Biochemist: The target is the preprotein translocase subunit SecB from Microlunatus phosphovorus, and the binder is a nanobody.

Target sequence: MPLSWEIDENLSANVDDEPTFVIDGEYEVRIFQELEDDGGNRKDIAEVSLNVGALYELPDGETGAGTYEEAEVAAFTHTTARLALYPYVRALVADMTVRLGLPGLLLPTMRVQIAAPAETSD

Starting design: QVQLQESGGGLVQAGGSLRLSCAASGSISELDFVGWYRQAPGKQREFVAISNLGQTVNAGSVKGRFTISRDNAKNTVYLQMNSLEPEDTAVYYCNVFRGRSDYWGQGTQVTVSA

The two are predicted to dock like this:
Amino acid sequence: MPLSWEIDENLSANVDDEPTFVIDGEYEVRIFQELEDDGGNRKDIAEVSLNVGALYELPDGETGAGTYEEAEVAAFTHTTARLALYPYVRALVADMTVRLGLPGLLLPTMRVQIAAPAETSD
Amino acid sequence: QVQLQESGGGLVQAGGSLRLSCAASGSISELDFVGWYRQAPGKQREFVAISNLGQTVNAGSVKGRFTISRDNAKNTVYLQMNSLEPEDTAVYYCNVFRGRSDYWGQGTQVTVSA
Repeated sequence: MPLSWEIDENLSANVDDEPTFVIDGEYEVRIFQELEDDGGNRKDIAEVSLNVGALYELPDGETGAGTYEEAEVAAFTHTTARLALYPYVRALVADMTVRLGLPGLLLPTMRVQIAAPAETSD
Repeated sequence: QVQLQESGGGLVQAGGSLRLSCAASGSISELDFVGWYRQAPGKQREFVAISNLGQTVNAGSVKGRFTISRDNAKNTVYLQMNSLEPEDTAVYYCNVFRGRSDYWGQGTQVTVSA
């Protein structure tokens, strides 16, 4: 009984005057079975909605809104915070699918591309 | 022991909405699994929506139409049912899973007329 899945990810940062930096990850995992003889047809089994968050404490005297530019926030959100949150998404999906009596669904490990730094002349 | 009592069922026309409530006799915490199941005549009971620690799972058949929620201060679990279809006709059961024990309500009938 093979299950297929799709995942949507929406990461956002809550940046305000607090001495903290909050990243929220919204995940939706759609679980389905592909029907055998038609190709393209599927039976929807379940939809798992997950919200996971990470709270980061800022150095003394800094605030999210006063210290960091949008580009810095976005880079941190989609790299460091994303890598920190994803293992919890994997664990939660696996646990929920087993509890529902479905074959446990273990999402794949996250693949990250690391760009080489630009070389300077000299 | 937790005793559960559902309310809010009834007869509604297709396209309509209902909100089911489930009152618990004891405290409900974020660590409890809470859920709604349903059973149509001649069919096996199936899950509708489950929630634990702010996470939710909805059955594919109710995707986008039903929303489970809870108010732990009131020891109450809710199911908001929108865009109801005749296929949603069933007895709906509230469930709380704590430790290794399941607790079930008596069920409430929801009937969706064409």

How does this design sit on the target?

Structural biologist: All structures and binding effects here come from computation, with none measured in a laboratory. I number each chain sequentially, without an antibody scheme. The binder's CDR2 runs along a target strand, and binder T56, N58 and framework G60 form backbone hydrogen bonds with target S49, E47 and I45. Binder V57 lies against target V48 on that strand and M96 and L100 on a helix. Binder F47 and I50 also meet L100, while F33 and F97 rest against target R99. Binder Q55 touches target L50, and binder K63 lies by target E47, near the like charges of R30 and R42.

Biochemist: What does the first trial, I50W in CDR2, do?

Structural biologist: Predicted affinity decreases. Isoleucine sits against target L100, but with tryptophan the binder has no reliable placement. The large ring probably needs more room than this spot offers. The starting design remains the running best.

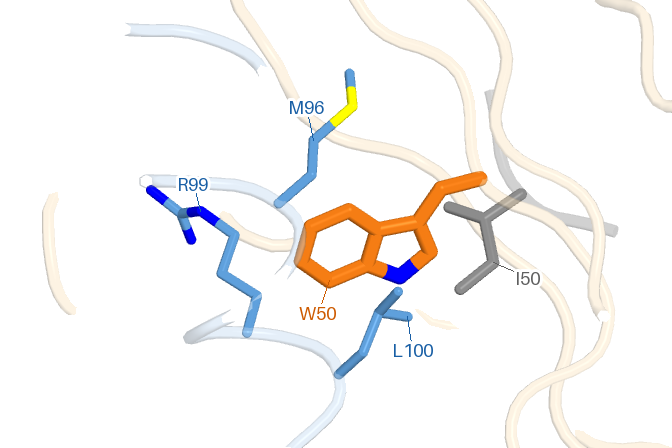
I50W near target M96, R99 and L100, with the old side chain gray, the new one orange and target residues blue, as in all close-ups. Each close-up shows one of several predicted models, with close polar atoms joined by dashes; the text follows the consensus of the predictions, so the two can differ.

Biochemist: What about F97L in CDR3?

Structural biologist: Predicted affinity is essentially unchanged. Leucine fails to keep the ring's contact with target R99, and binder K63 loses touch with target E47. Neither contact seems to contribute much, and the edit is not kept.

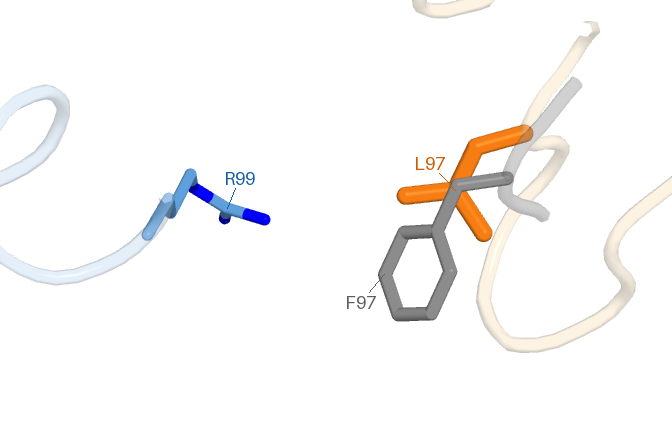
F97L near target R99.

Biochemist: And N58R, in CDR2?

Structural biologist: Predicted affinity increases, making this the running best. Arginine keeps the backbone hydrogen bond to target E47 and adds a salt bridge to its carboxylate. That pairing may help, although one substitution cannot establish that the charge is responsible.

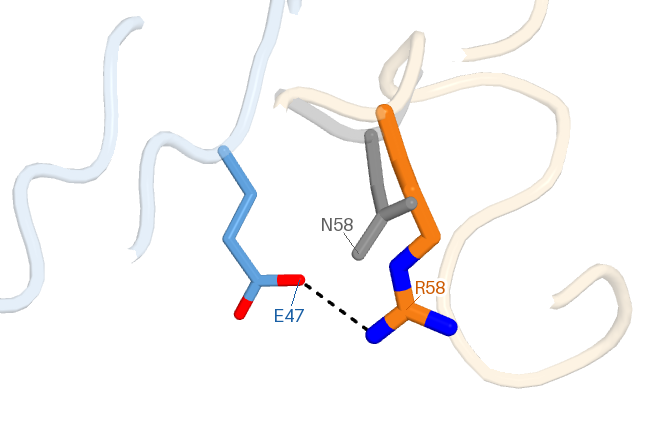
N58R near target E47.

Biochemist: With R58 in place, what happens with F33G in CDR1?

Structural biologist: There is little change in predicted affinity. In the running best, the ring touches target M96 and R99, and glycine loses both. Meanwhile binder N52 meets M96, and binder Q55 reaches target V48 and hydrogen bonds to the backbone of L92. These contacts may offset the loss. F33 stays.

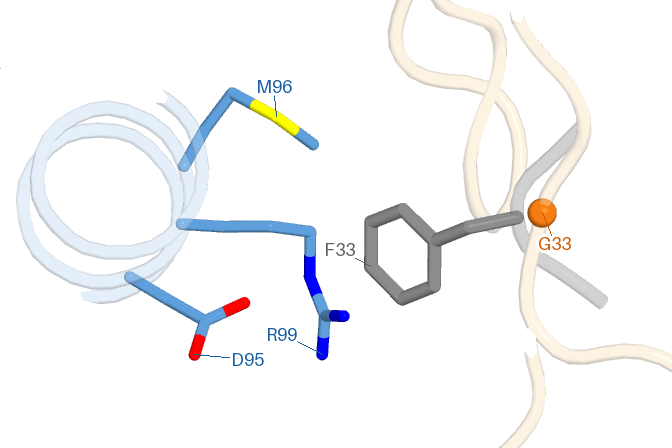
F33G near target D95, M96 and R99.

Biochemist: How does F97Y fare?

Structural biologist: Predicted affinity holds level. Tyrosine rests against target R99 as phenylalanine does, and its hydroxyl finds no new partner, so the running best stands.

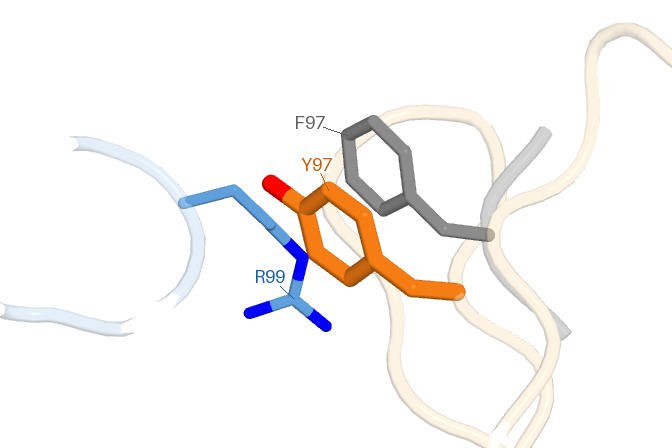
F97Y near target R99.

Biochemist: What does T56V do in CDR2?

Structural biologist: It leaves predicted affinity about where it was. Both residues hydrogen bond to target S49 through the backbone. Valine has a similar branched shape and also suits a strand, which suggests the threonine hydroxyl is dispensable. The edit is set aside.

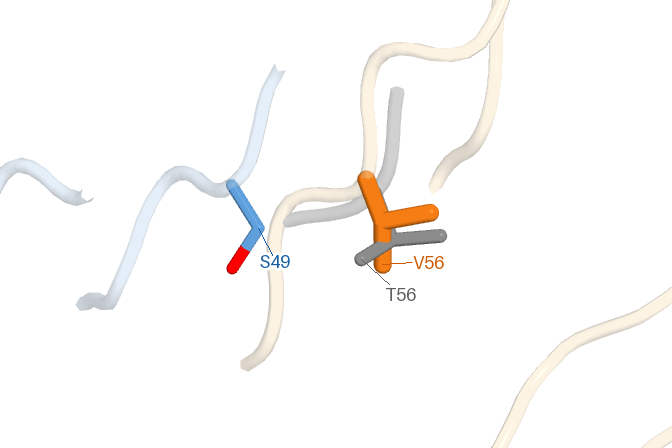
T56V near target S49.

Biochemist: And its neighbor, with Q55F?

Structural biologist: Predicted affinity hardly moves. Glutamine here touches target L50 and L92, whereas phenylalanine touches V48, L50 and M96. Binder G54 gains a backbone hydrogen bond with target N51, and binder K63 a salt bridge with target D44, but binder V57 loses M96. The ring may simply trade some contacts for others, and Q55 stays.

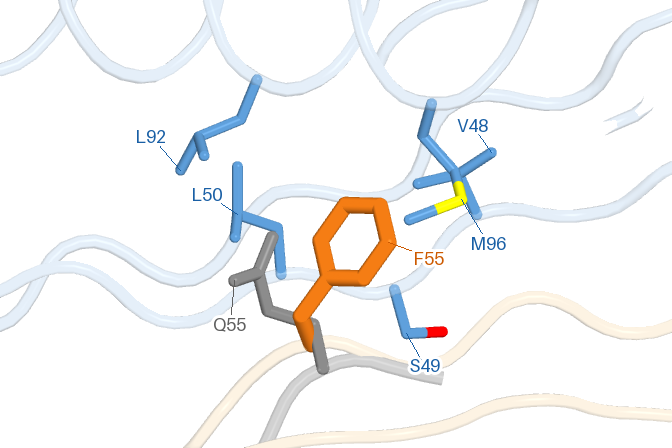
Q55F near target V48, S49, L50, L92 and M96.

Biochemist: What comes of I50V?

Structural biologist: This edit increases predicted affinity and joins N58R in the running best. Valine still meets target L100, and binder K63 gains the salt bridge to target D44. That bridge also appears with Q55F to no benefit, so it is an incomplete explanation. Given the tryptophan result, I infer that a smaller side chain lets the surfaces settle together more easily.

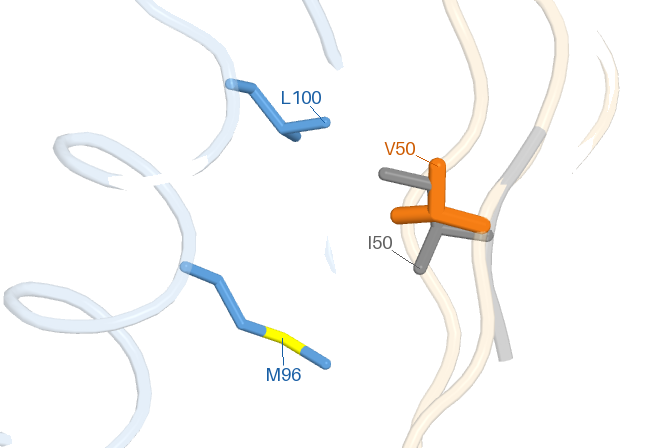
I50V near target M96 and L100.

Biochemist: On that design, what does Q55R do?

Structural biologist: Predicted affinity stays about the same. Glutamine now touches target L50, L92 and M96, and arginine does likewise. Its long chain can lie along these nonpolar residues, but its charge gains no partner. It is not carried forward.

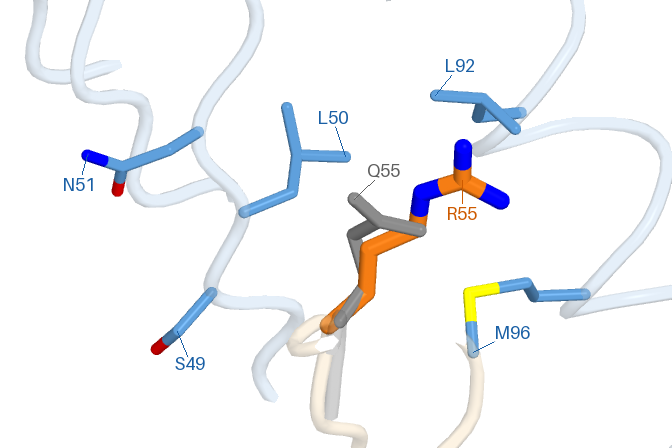
Q55R near target S49, L50, N51, L92 and M96.

Biochemist: What about V57Q, in CDR2?

Structural biologist: Predicted affinity decreases sharply. Valine sits among target V48, M96 and L100, where strand meets helix, and the glutamine variant has no dependable binding position. A longer, polar side chain is probably hard to bury in that hydrophobic patch. V57 stays.

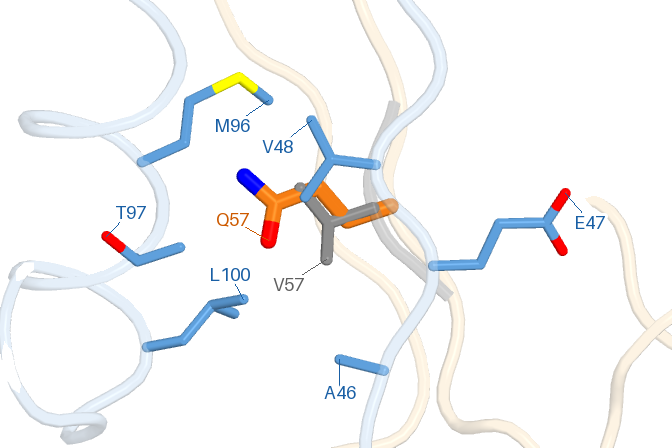
V57Q near target A46, E47, V48, M96, T97 and L100.

Biochemist: And the shorter amide, V57N?

Structural biologist: Again there is a large decrease in predicted affinity, and the edit is dropped. The prediction cannot place this variant with confidence either. Asparagine is closer to valine in size, so length alone seems unlikely to be the trouble. Losing valine's nonpolar, branched shape fits both results.

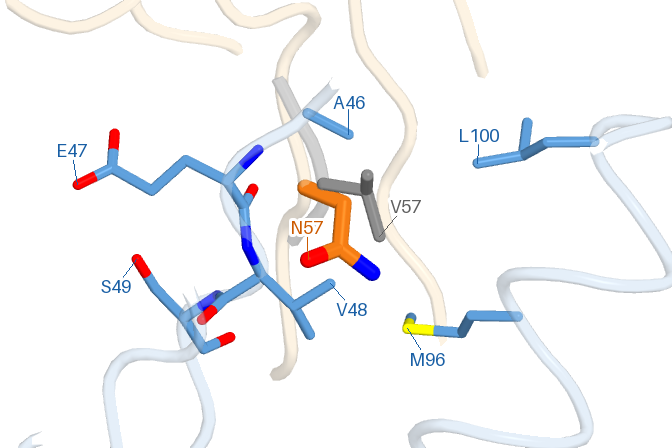
V57N, laid onto the earlier design's pose, near target A46, E47, V48, S49, M96 and L100.

Biochemist: How does F97Y behave now that V50 is present?

Structural biologist: It makes no real difference to predicted affinity. Either ring only grazes target R99 in this design, and binder Q55 loses its contact with target M96. Position 97 looks peripheral, and phenylalanine remains.

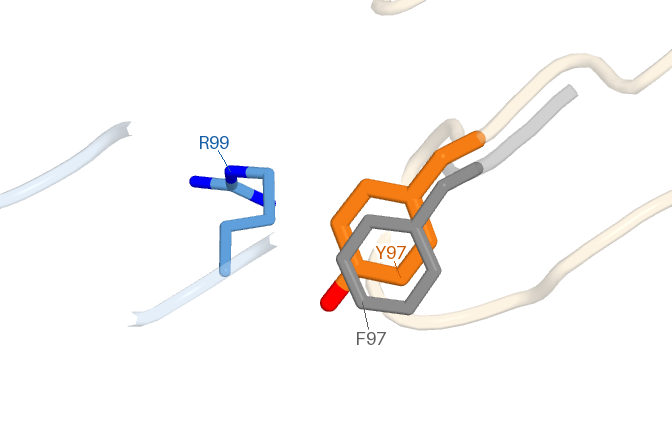
F97Y near target R99.

Biochemist: What happens with R58L?

Structural biologist: Predicted affinity is roughly unchanged, so R58 stays. Leucine keeps the backbone hydrogen bond with target E47 but cannot form the salt bridge, while binder K63 comes into contact with E47. The bridge therefore appears unnecessary in this design, which weakens charge as the explanation for N58R.

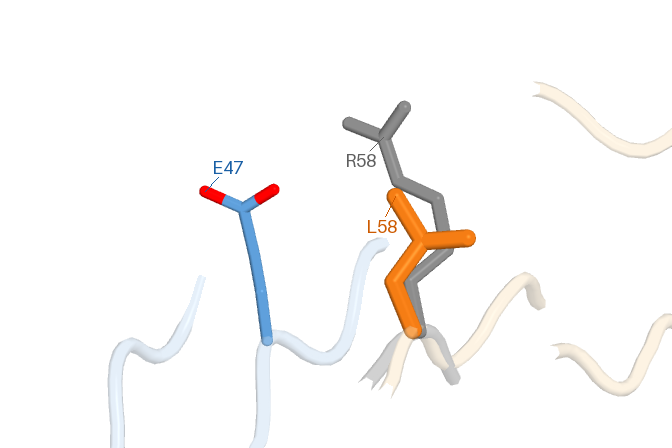
R58L near target E47.

Biochemist: And R58K, with the same charge as arginine?

Structural biologist: Predicted affinity neither increases nor decreases appreciably. Lysine keeps the backbone bond to target E47 but, despite its charge, forms no salt bridge. Binder K63 meets E47 and binder F97 settles against target R99, while binder Q55 loses target M96. The running best stands.

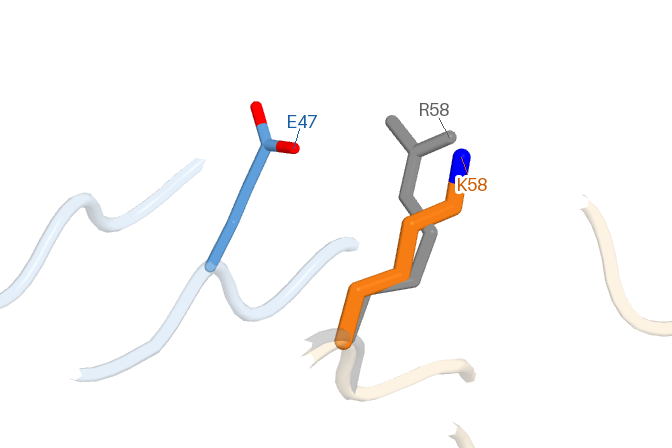
R58K near target E47.

Biochemist: What does Q55N do?

Structural biologist: The result is about level in predicted affinity. The shorter asparagine keeps target L50, gives up L92 and M96, and hydrogen bonds to the backbone of target N51. That bond may compensate for the lost reach to the helix. Glutamine is retained.

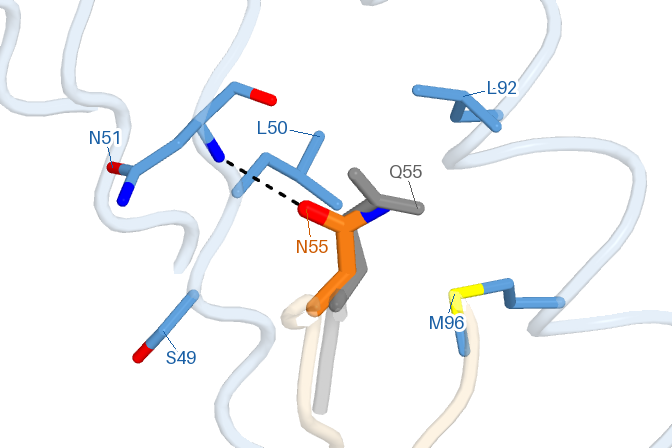
Q55N near target S49, L50, N51, L92 and M96.

Biochemist: How about V57D?

Structural biologist: Predicted affinity decreases steeply, and V57 is kept. Where valine nestles against target V48, M96 and L100, aspartate leaves the binder without a trustworthy pose. Stripping water from a carboxylate to bury it among nonpolar residues is costly, which would agree with the results for both amides.

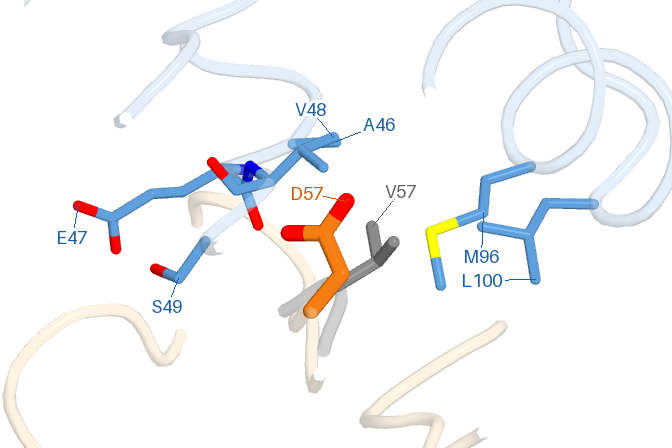
V57D, laid onto the earlier design's pose, near target A46, E47, V48, S49, M96 and L100.

Biochemist: What does R58V give?

Structural biologist: Much the same predicted affinity, so it is not adopted. As with leucine, the salt bridge goes, the backbone bond to target E47 persists, and binder K63 touches E47. Even a short, uncharged side chain seems compatible with the strand pairing.

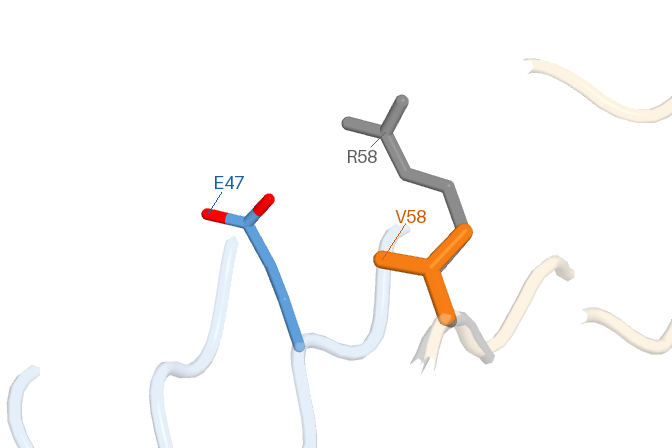
R58V near target E47.

Biochemist: And Q55M?

Structural biologist: Predicted affinity increases, and this becomes the running best. Methionine keeps glutamine's contacts with target L50, L92 and M96 and adds V48. Binder G54 gains a backbone hydrogen bond with target N51, and binder F97 rests more fully against target R99. A flexible, nonpolar chain probably fits this patch well. Phenylalanine, tried before V50 was present, misses L92 and brings no predicted gain, so shape seems to matter alongside hydrophobicity.

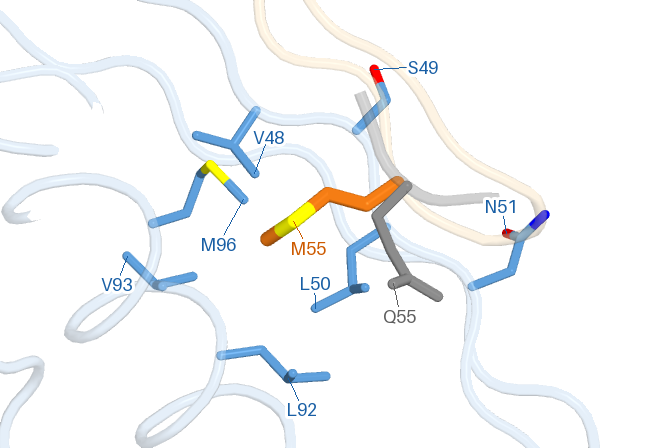
Q55M near target V48, S49, L50, N51, L92, V93 and M96.

Biochemist: With M55 carried forward, what does R58Y do?

Structural biologist: Predicted affinity shows no clear change, and arginine stays. Tyrosine loses the salt bridge but preserves the backbone bond to target E47. Since asparagine makes that bond too, the contacts do not settle why replacing it helped. Its weaker preference for strands is one possibility.

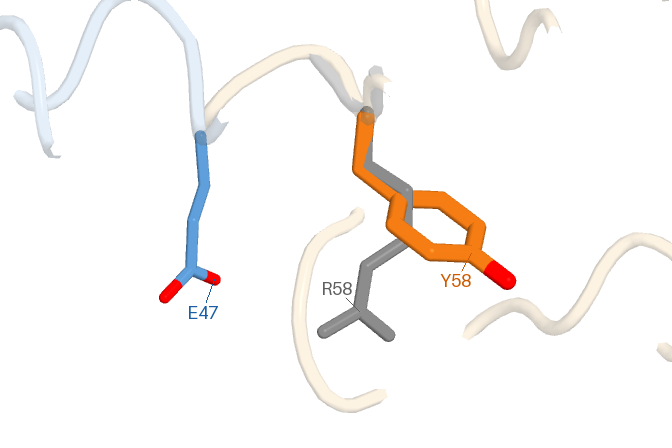
R58Y near target E47.

Biochemist: Which design is best overall?

Structural biologist: The one carrying I50V+Q55M+N58R. Its predicted affinity increases greatly over the start, although the modelled interface is only moderately confident.

Final design: QVQLQESGGGLVQAGGSLRLSCAASGSISELDFVGWYRQAPGKQREFVAVSNLGMTVRAGSVKGRFTISRDNAKNTVYLQMNSLEPEDTAVYYCNVFRGRSDYWGQGTQVTVSA

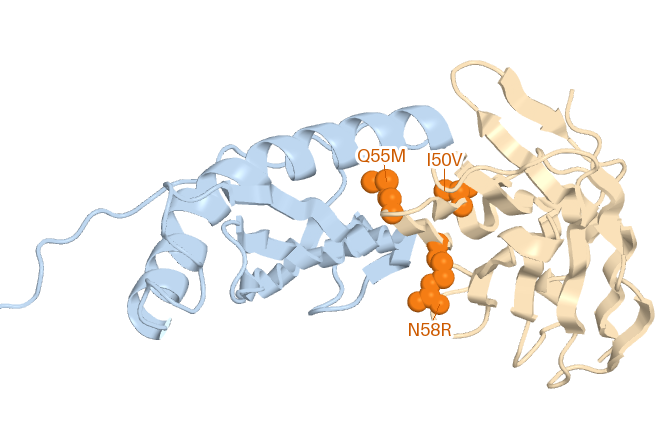
The whole final complex, with the target pale blue, the binder pale orange and side chains that differ from the start as orange spheres.

Biochemist: So what does this target want from a binder?

Structural biologist: The predictions favor a binder that pairs with the target's strand and covers the hydrophobic surface beside it. Binder G54, T56, R58 and G60 make backbone hydrogen bonds with target N51, S49, E47 and I45. Position 56 accepts threonine or valine. Position 58 favors arginine over asparagine, but leucine, lysine, valine and tyrosine do about as well as arginine.

The most demanding side chain appears to be binder V57, against target V48 and L100, where a compact, nonpolar residue is favored. Position 50 favors a small hydrophobic residue beside target L100, which binder F47 also touches. Position 55 tolerates variety but does best with methionine, spanning target V48, L50, L92 and M96. The rings at binder 33 and 97 can each be replaced with little predicted effect, and no salt bridge emerges as essential. Above all, the predictions argue against tryptophan's bulk at 50 and polar or charged side chains at 57.